Student: A lone tryptophan lies among the helices of this site on the target, a YdhR family protein from Gammaproteobacteria. Its partner is a 67-residue minibinder.

Target: MMELHSEWVEIMHIQVVTFSSDISRDDYEAMVLEGAPVWAAVPSLIIKHFVYNFEEHKFGGIYLWEDEESMQEYCKSDLFKSVIEHPAFSDHKSQIFEVHELGRIMQENK

Starting binder: MSEEERVDEKERRGQRSLEEMEERAARLAAAGKEASARKEAELARAYRSFFSFMFNLARSYLEKKQQ

Co-folded model of the target and the binder:
């Protein structure tokens, strides 16, 4: 029987993680450069935006996941813990959203 | 457990994980899967570099707190 219902297809998830830090711009940029190839290899992570606001001392990541299970495994990982348990960072917040498949839009190259 | 001891324990755990990645790369190379072995070795180096950076940053931060 061919699978026809979206409930049998993995639902993409967006994870928004934010935290506060007094990290310098140079140290933050080094962290991003050192970390990018590591996060690029995380299973089922479609894209991570490393996000920052130095004026407000706020940093984080916006993740798009292929499925919930892969996101949950990442949340248990030493990679994620290296950030959220790091003594230089505080006030961690994590928000999870399911992505509505009907409303996704990607512009073509112009 | 102190903050320094927690960082040290996490570093030791991370080192064991890196050794496992290196062993996988060696097994792939022994099986003749050179491209896969190179990719796994490159990933292991990236992990080592990132975690080394993060542990050094953590130690620097904790040293400042002791002053």
């Amino acid at each position: 029987m061919m699978e026809l219902h979206s409930e049998w297809v993995e639902i993409m998830h967006i994870q928004v993680v934010t935290f506060s830090s007094d990290i310098s711009r140079d140290d933050y940029e080094a962290m991003v450069l050192e970390g990018a190839p590591v996060w690029a290899a995380v299973p089922s992570l479609i894209i991570k935006h490393f996000v920052y606001n130095f004026e407000e001392h706020k940093f984080g990541g916006i993740y798009l996941w292929e499925d919930e299970e892969s996101m949950q495994e990442y949340c248990k990982s030493d990679l994620f813990k290296s950030v959220i348990e790091h003594p230089a960072f505080s006030d961690h917040k994590s928000q999870i959203f399911e992505v509505h498949e009907l409303g996704r839009i990607m512009q073509e190259n112009k | 457990m102190s903050e320094e001891e927690r960082v040290d324990e996490k570093e030791r755990r991370g080192q064991r994980s890196l050794e496992e990645m290196e062993e996988r790369a060696a097994r792939l190379a022994a099986a003749g899967k050179e491209a896969s072995a190179r990719k796994e070795a490159e990933l292991a180096r990236a992990y080592r570099s990132f975690f080394s950076f993060m542990f050094n940053l953590a130690r620097s931060y904790l040293e400042k707190k002791q002053q």

How do they meet?

Tutor: The binder's second helix lies across that tryptophan, W39, and reaches the target's H86 loop, while its first helix pairs with acidic D78 and E85. Structures and outcomes here all come from prediction, with no assay behind them.

Student: Take Y to F at binder position 47 and F to L at 50. Y47 touches the target's V38; F50 covers E34, G35, V38, W39 and L79.

Tutor: Predicted affinity decreases sharply. F47 still meets V38, but L50 misses L79, suggesting that leucine is too small to span this patch.

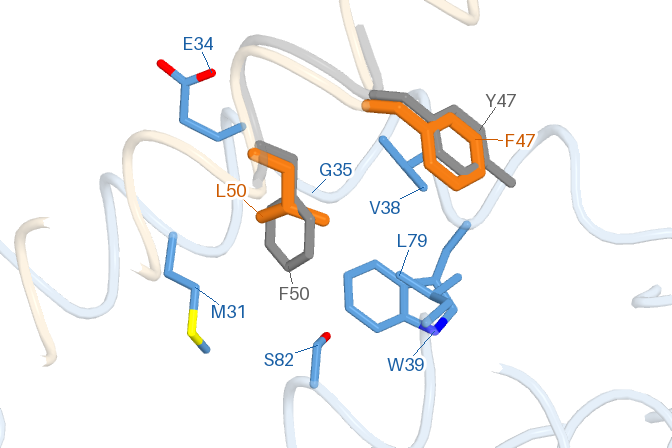
F50L and Y47F near target V38, W39 and L79, with old side chains gray, new ones orange and target residues blue. In every panel, a dashed line is a polar contact in that particular model; a bond that most other predictions lack is treated as absent in the text.

Student: What about R to D at 13, F to L at 50, F to Y at 51 and M to S at 54? Besides F50's patch, these involve R13's salt bridge to target D78, F51's contacts with L79 and S82, and M54's with M31, V83 and H86.

Tutor: The predicted effect is strongly negative, with no reliable binding arrangement. Charge repulsion and lost hydrophobic bulk could both contribute.

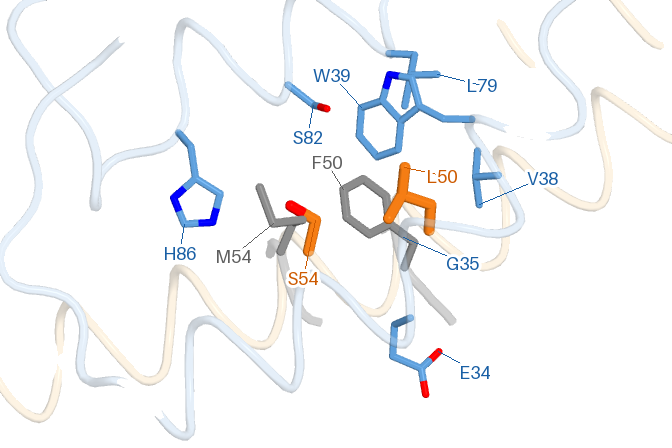
F50L and M54S beside target W39, L79 and H86.

Student: Next come K to R at 10, Y to M at 47, F to E at 50 and L to W at 62. Originally these meet the target's E85, V38, W39 patch and P87, respectively.

Tutor: Predicted affinity decreases greatly, and the binder's placement becomes uncertain. Burying a carboxylate near W39 is probably costly, though four edits share the result.

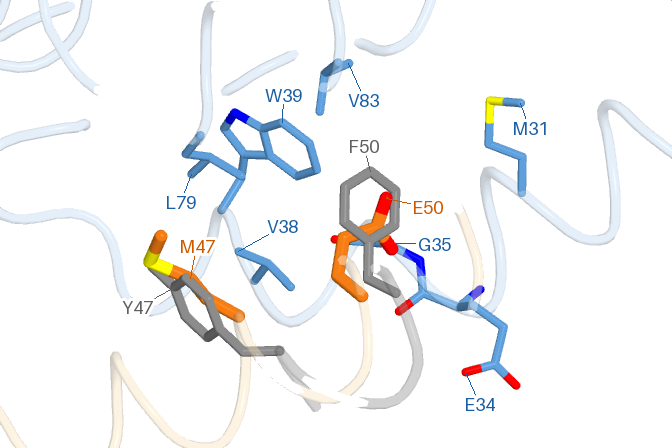
F50E and Y47M near target E34, V38 and W39.

Student: And A to V at 58 with Y to F at 61? A58 touches target H86 and P87, with a backbone hydrogen bond to H86; Y61 touches A88.

Tutor: That has a large negative predicted effect. F61 adds P87, but the hydrogen bond disappears and binder L62 leaves P87. Branched valine may crowd the loop.

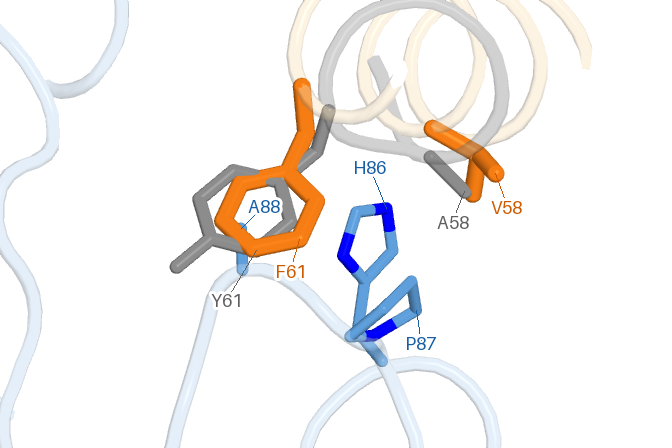
Y61F and A58V against target H86, P87 and A88.

Student: Consider L to I at 43, F to I at 50, F to E at 53 and L to I at 62. L43 meets target A41, F50 the W39 patch, L62 P87, and F53 covers D27, A30, M31 and E34.

Tutor: Predicted affinity decreases steeply, leaving no trustworthy complex. Two broad rings go at once, and an acid arrives near two target acids; either might be harmful.

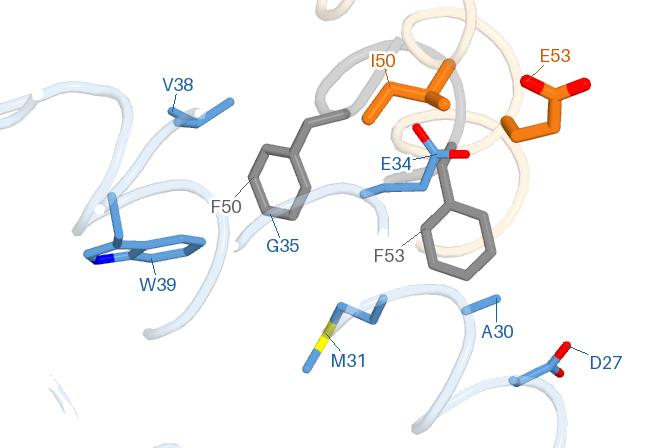
F50I and F53E, overlaid on the earlier pose, near target M31, E34 and W39.

Student: Suppose we make F to Y at 51, which touches target L79 and S82, and L to M at 62, which touches P87.

Tutor: The predicted effect is negative. Y51 hydrogen-bonds to D78's backbone but leaves L79, while M62 finds no lasting contact. Losing that nonpolar packing may outweigh the new bond.

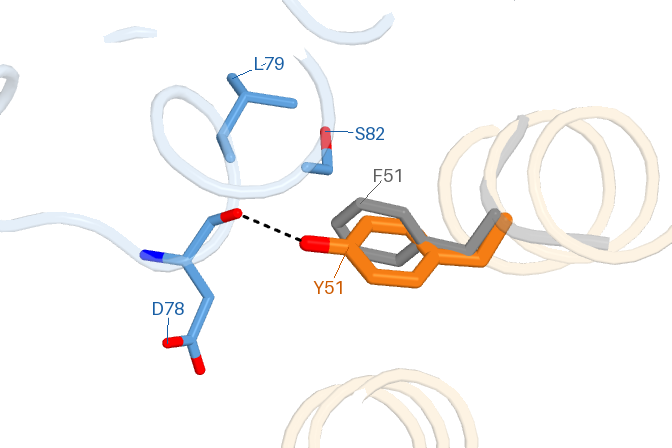
F51Y beside target D78, L79 and S82.

Student: How about R to K at 13, the partner of target D78, and A to Y at 58, against H86 and P87?

Tutor: Here predicted affinity decreases. K13 loses the salt bridge; Y58 keeps alanine's contacts, but binder L62 comes off P87. Arginine's reach may matter, as may room beside the loop.

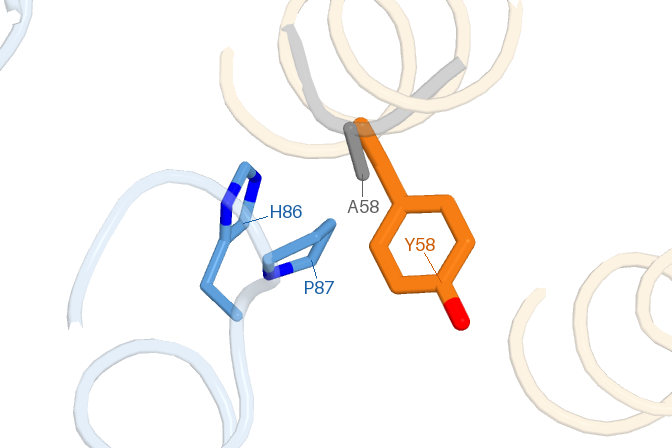
A58Y beside target H86 and P87.

Student: Then R to E at 24, which has no regular target contact, and L to F at 57, which touches H86?

Tutor: The predicted effect is essentially neutral, so the starting design remains the incumbent, our best so far. F57 spreads over target I23, D27, H86, A88 and F89, while binder K10 loses its E85 salt bridge. There seems to be room for a ring, without an evident net gain.

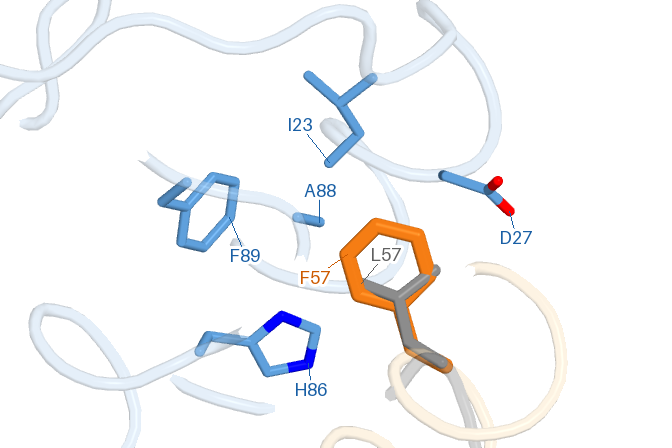
L57F among target I23, D27, H86, A88 and F89.

Student: What of Y to T at 47, against target V38, and F to Y at 50, on the W39 patch?

Tutor: Predicted affinity increases, and both edits enter the incumbent. T47 only grazes V38. Y50 keeps all of phenylalanine's contacts and hydrogen-bonds to target S82. A ring covering nonpolar surface while its hydroxyl finds a partner is a plausible explanation, although T47 may contribute.

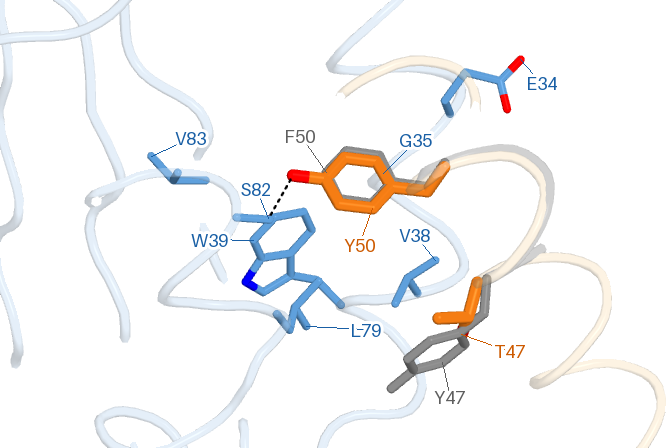
F50Y and Y47T near target V38, W39 and S82.

Student: Now E to F at 4, L to I at 18, F to Y at 51 and L to Y at 57. The first two lack steady target contacts; F51 currently touches D78 and S82, and L57 touches D27 and H86.

Tutor: The predicted effect is positive, and all four carry forward. F4 and I18 still have no consistent partner. Y51 hydrogen-bonds to target L79's backbone, and Y57 adds I23 and A88. The tyrosines look the likelier contributors, but Y51 also appeared in a losing variant, so its context seems to matter.

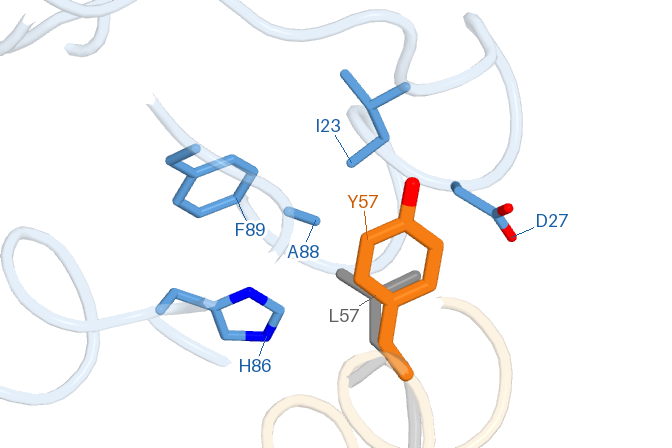
L57Y among target I23, D27, H86 and A88.

Student: Take L to I at 43, Y to R at 50, F to Y at 53 and A to M at 58. These meet, in order, the target's A41, W39 patch, M31 surface and H86 loop.

Tutor: A large decrease in predicted affinity follows, with no dependable pose. Arginine probably suits the nonpolar patch poorly, though the other edits could matter too.

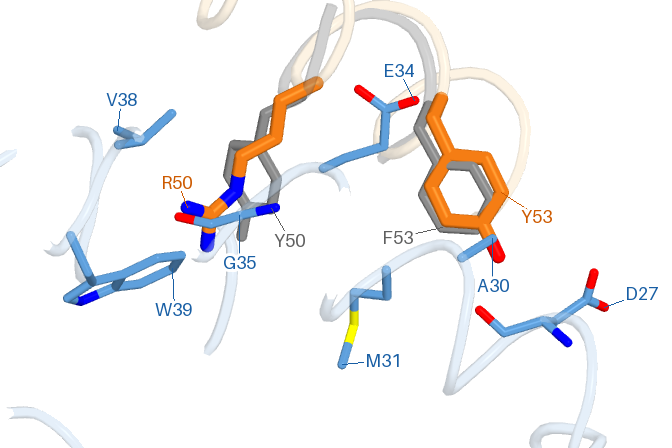
Y50R and F53Y, overlaid on the earlier pose, near target M31, E34 and W39.

Student: What happens with G to Q at 14, which just brushes target D78, and A to D at 46, against P37?

Tutor: Predicted affinity increases, making this variant the incumbent. Q14 rests against D78 and hydrogen-bonds to it, binder Y51 gains a bond to D78's backbone, and D46 keeps P37. Glutamine offers the acid a donor and favors helix more than glycine does, which may explain the gain, though neither edit appears alone.

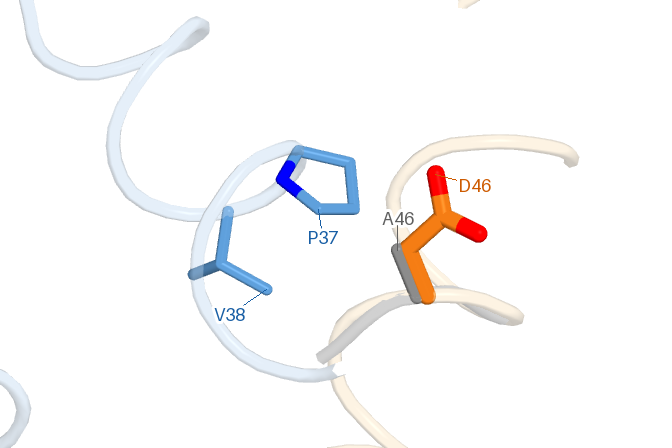
A46D beside target P37 and V38.

Student: And M to N at 54 with L to D at 62? M54 touches target M31 and H86, with a backbone hydrogen bond to H86; L62 touches P87.

Tutor: The predicted effect is heavily negative, and no convincing arrangement emerges. Short polar side chains presumably cannot replace the hydrophobic packing at these positions.

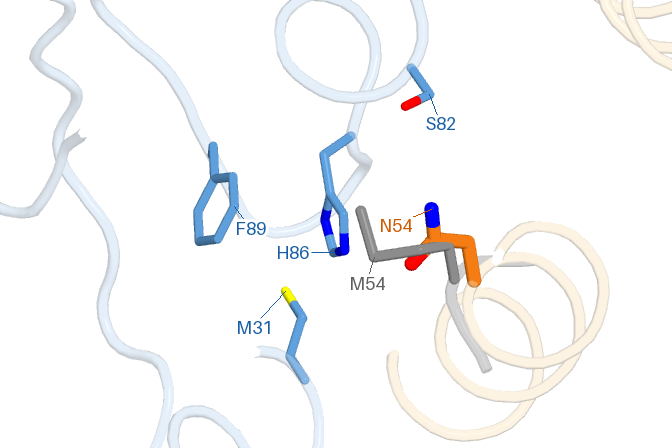
M54N near target M31, S82, H86 and F89.

Student: Next, F to Y at 53 and Y to G at 57. F53 covers target A30, M31 and E34; Y57 covers I23, D27, H86 and A88.

Tutor: Predicted affinity decreases. Y53 keeps its packing and adds a hydrogen bond to D27's backbone, but G57 hardly reaches H86. Stripping that side chain, and perhaps loosening the helix, is the likelier cost.

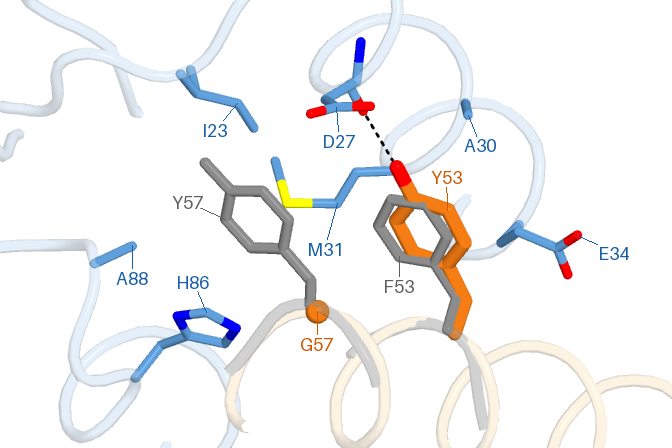
F53Y and Y57G near target D27, M31 and H86.

Student: How about D to T at 46, against target P37, and F to M at 53, on A30, M31 and E34?

Tutor: This pair has a negative predicted effect. Both keep the same partners, so their contacts don't explain it. Elsewhere, binder Y51 trades its hydrogen bond to D78 for packing against L79.

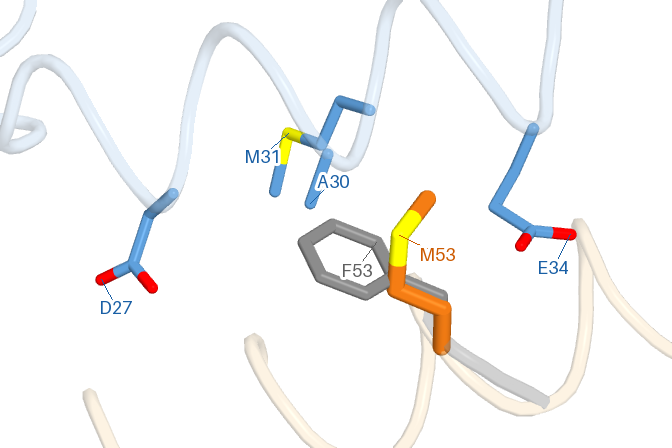
F53M beside target D27, A30, M31 and E34.

Student: Then Y to E at 61, which covers target P87 and A88, and L to F at 62, which touches P87?

Tutor: Predicted affinity decreases substantially. E61 keeps A88 but sits near the target's like-charged D27, and F62 has no stable contact. Binder Q14 and Y51 also lose their bonds to D78. Repulsion and an uncovered proline may unsettle the wider interface.

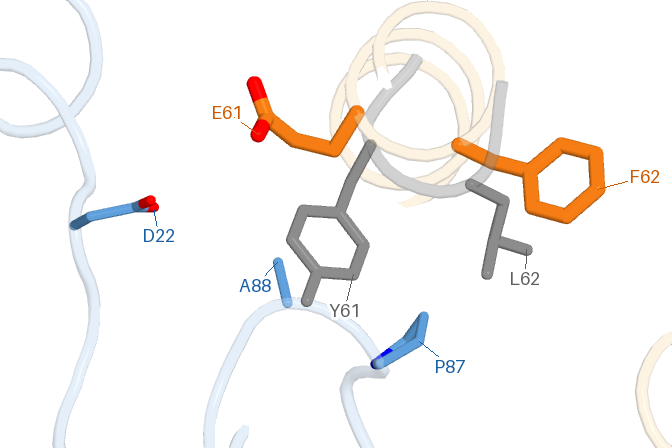
Y61E and L62F near target D22, P87 and A88.

Student: Consider R to N at 13, Y to H at 50, Y to W at 51 and F to L at 53. R13 pairs with target D78, Y50 bonds to S82, Y51 to the backbone of D78 and L79, and F53 covers M31.

Tutor: The predicted effect is very negative, and the pose is unreliable. Removing a charge and both hydroxyls may be too much; aromatic replacements do not rescue this combination.

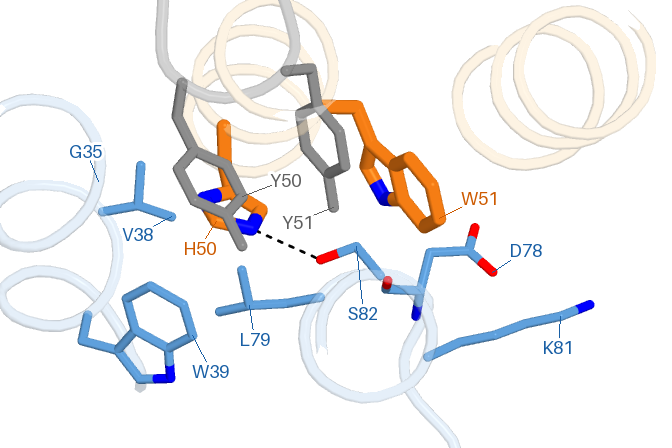
Y50H and Y51W near target W39, D78, L79 and S82.

Student: What about K to R at 10, salt-bridged to target E85, and F to E at 53, on A30, M31 and E34?

Tutor: Predicted affinity decreases sharply. R10 keeps the bridge and adds a hydrogen bond to E85's backbone, while E53 loses A30 and sits against E34. An acid replacing a ring beside another acid is the stronger suspect.

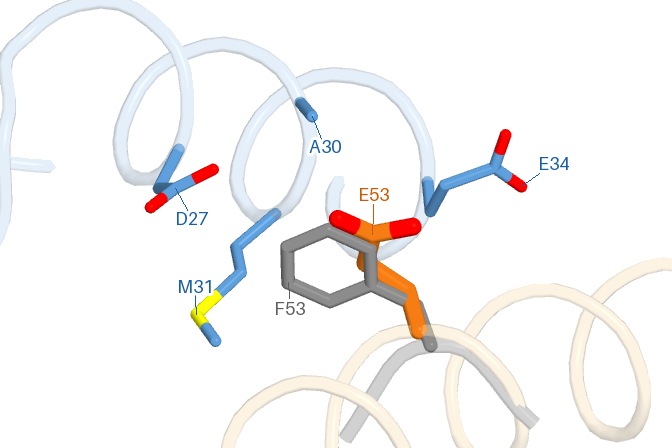
F53E beside target D27, A30, M31 and E34.

Student: And Y to L at 50, on the target's W39 patch and S82, with A to Q at 58, against H86 and P87?

Tutor: The predicted effect is strongly negative, without a credible complex. Leucine lacks the ring and hydroxyl, and glutamine may crowd the loop, consistent with earlier variants at both positions.

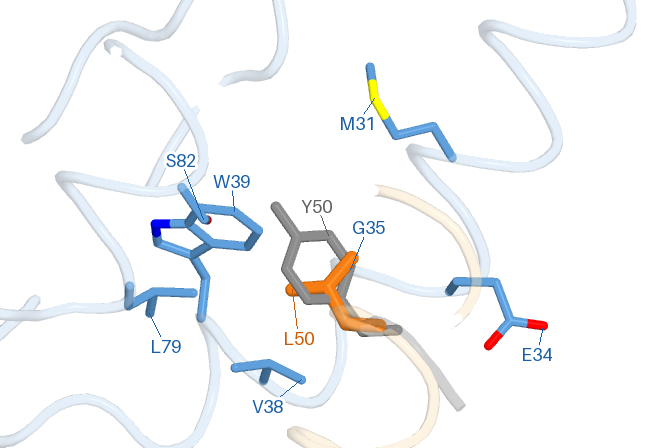
Y50L near target V38, W39, L79 and S82.

Student: Which design is best overall?

Tutor: The incumbent carrying E4F, G14Q, L18I, A46D, Y47T, F50Y, F51Y and L57Y. Its interface is confidently modelled, and its predicted affinity is far above the starting design's.

Final binder: MSEFERVDEKERRQQRSIEEMEERAARLAAAGKEASARKEAELARDTRSYYSFMFNYARSYLEKKQQ

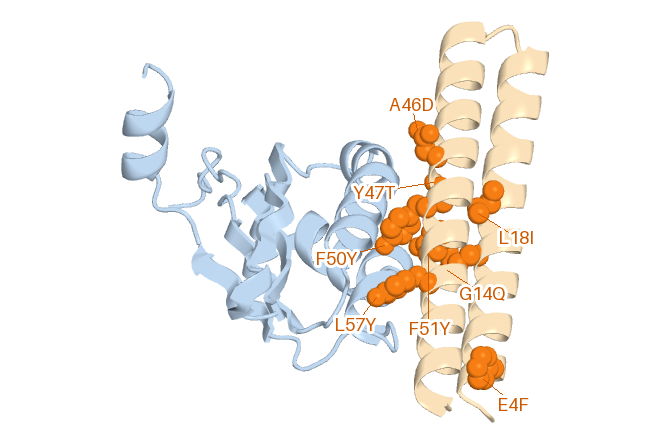
The final complex, with the target pale blue, the binder pale orange and side chains differing from the start as orange spheres.

Student: So what does this target want from a binder?

Tutor: The predictions favor a hydrophobic helix face with polar partners at its edges. Binder position 50 suits tyrosine, covering target V38, W39 and L79 while bonding to S82. F53 and M54 cover M31. Along the target's H86 loop, the favored set is a ring at 57, small alanine at 58, Y61 and L62. At the acidic edge, K10 pairs with E85, while R13, Q14 and Y51 engage D78.

Since edits come in groups, individual preferences remain inferences. Still, the predictions argue against smaller or charged residues at 50, acids at 53 or 61, short polar residues at 54, glycine at 57, extra bulk at 58 and replacing the leucine at 62.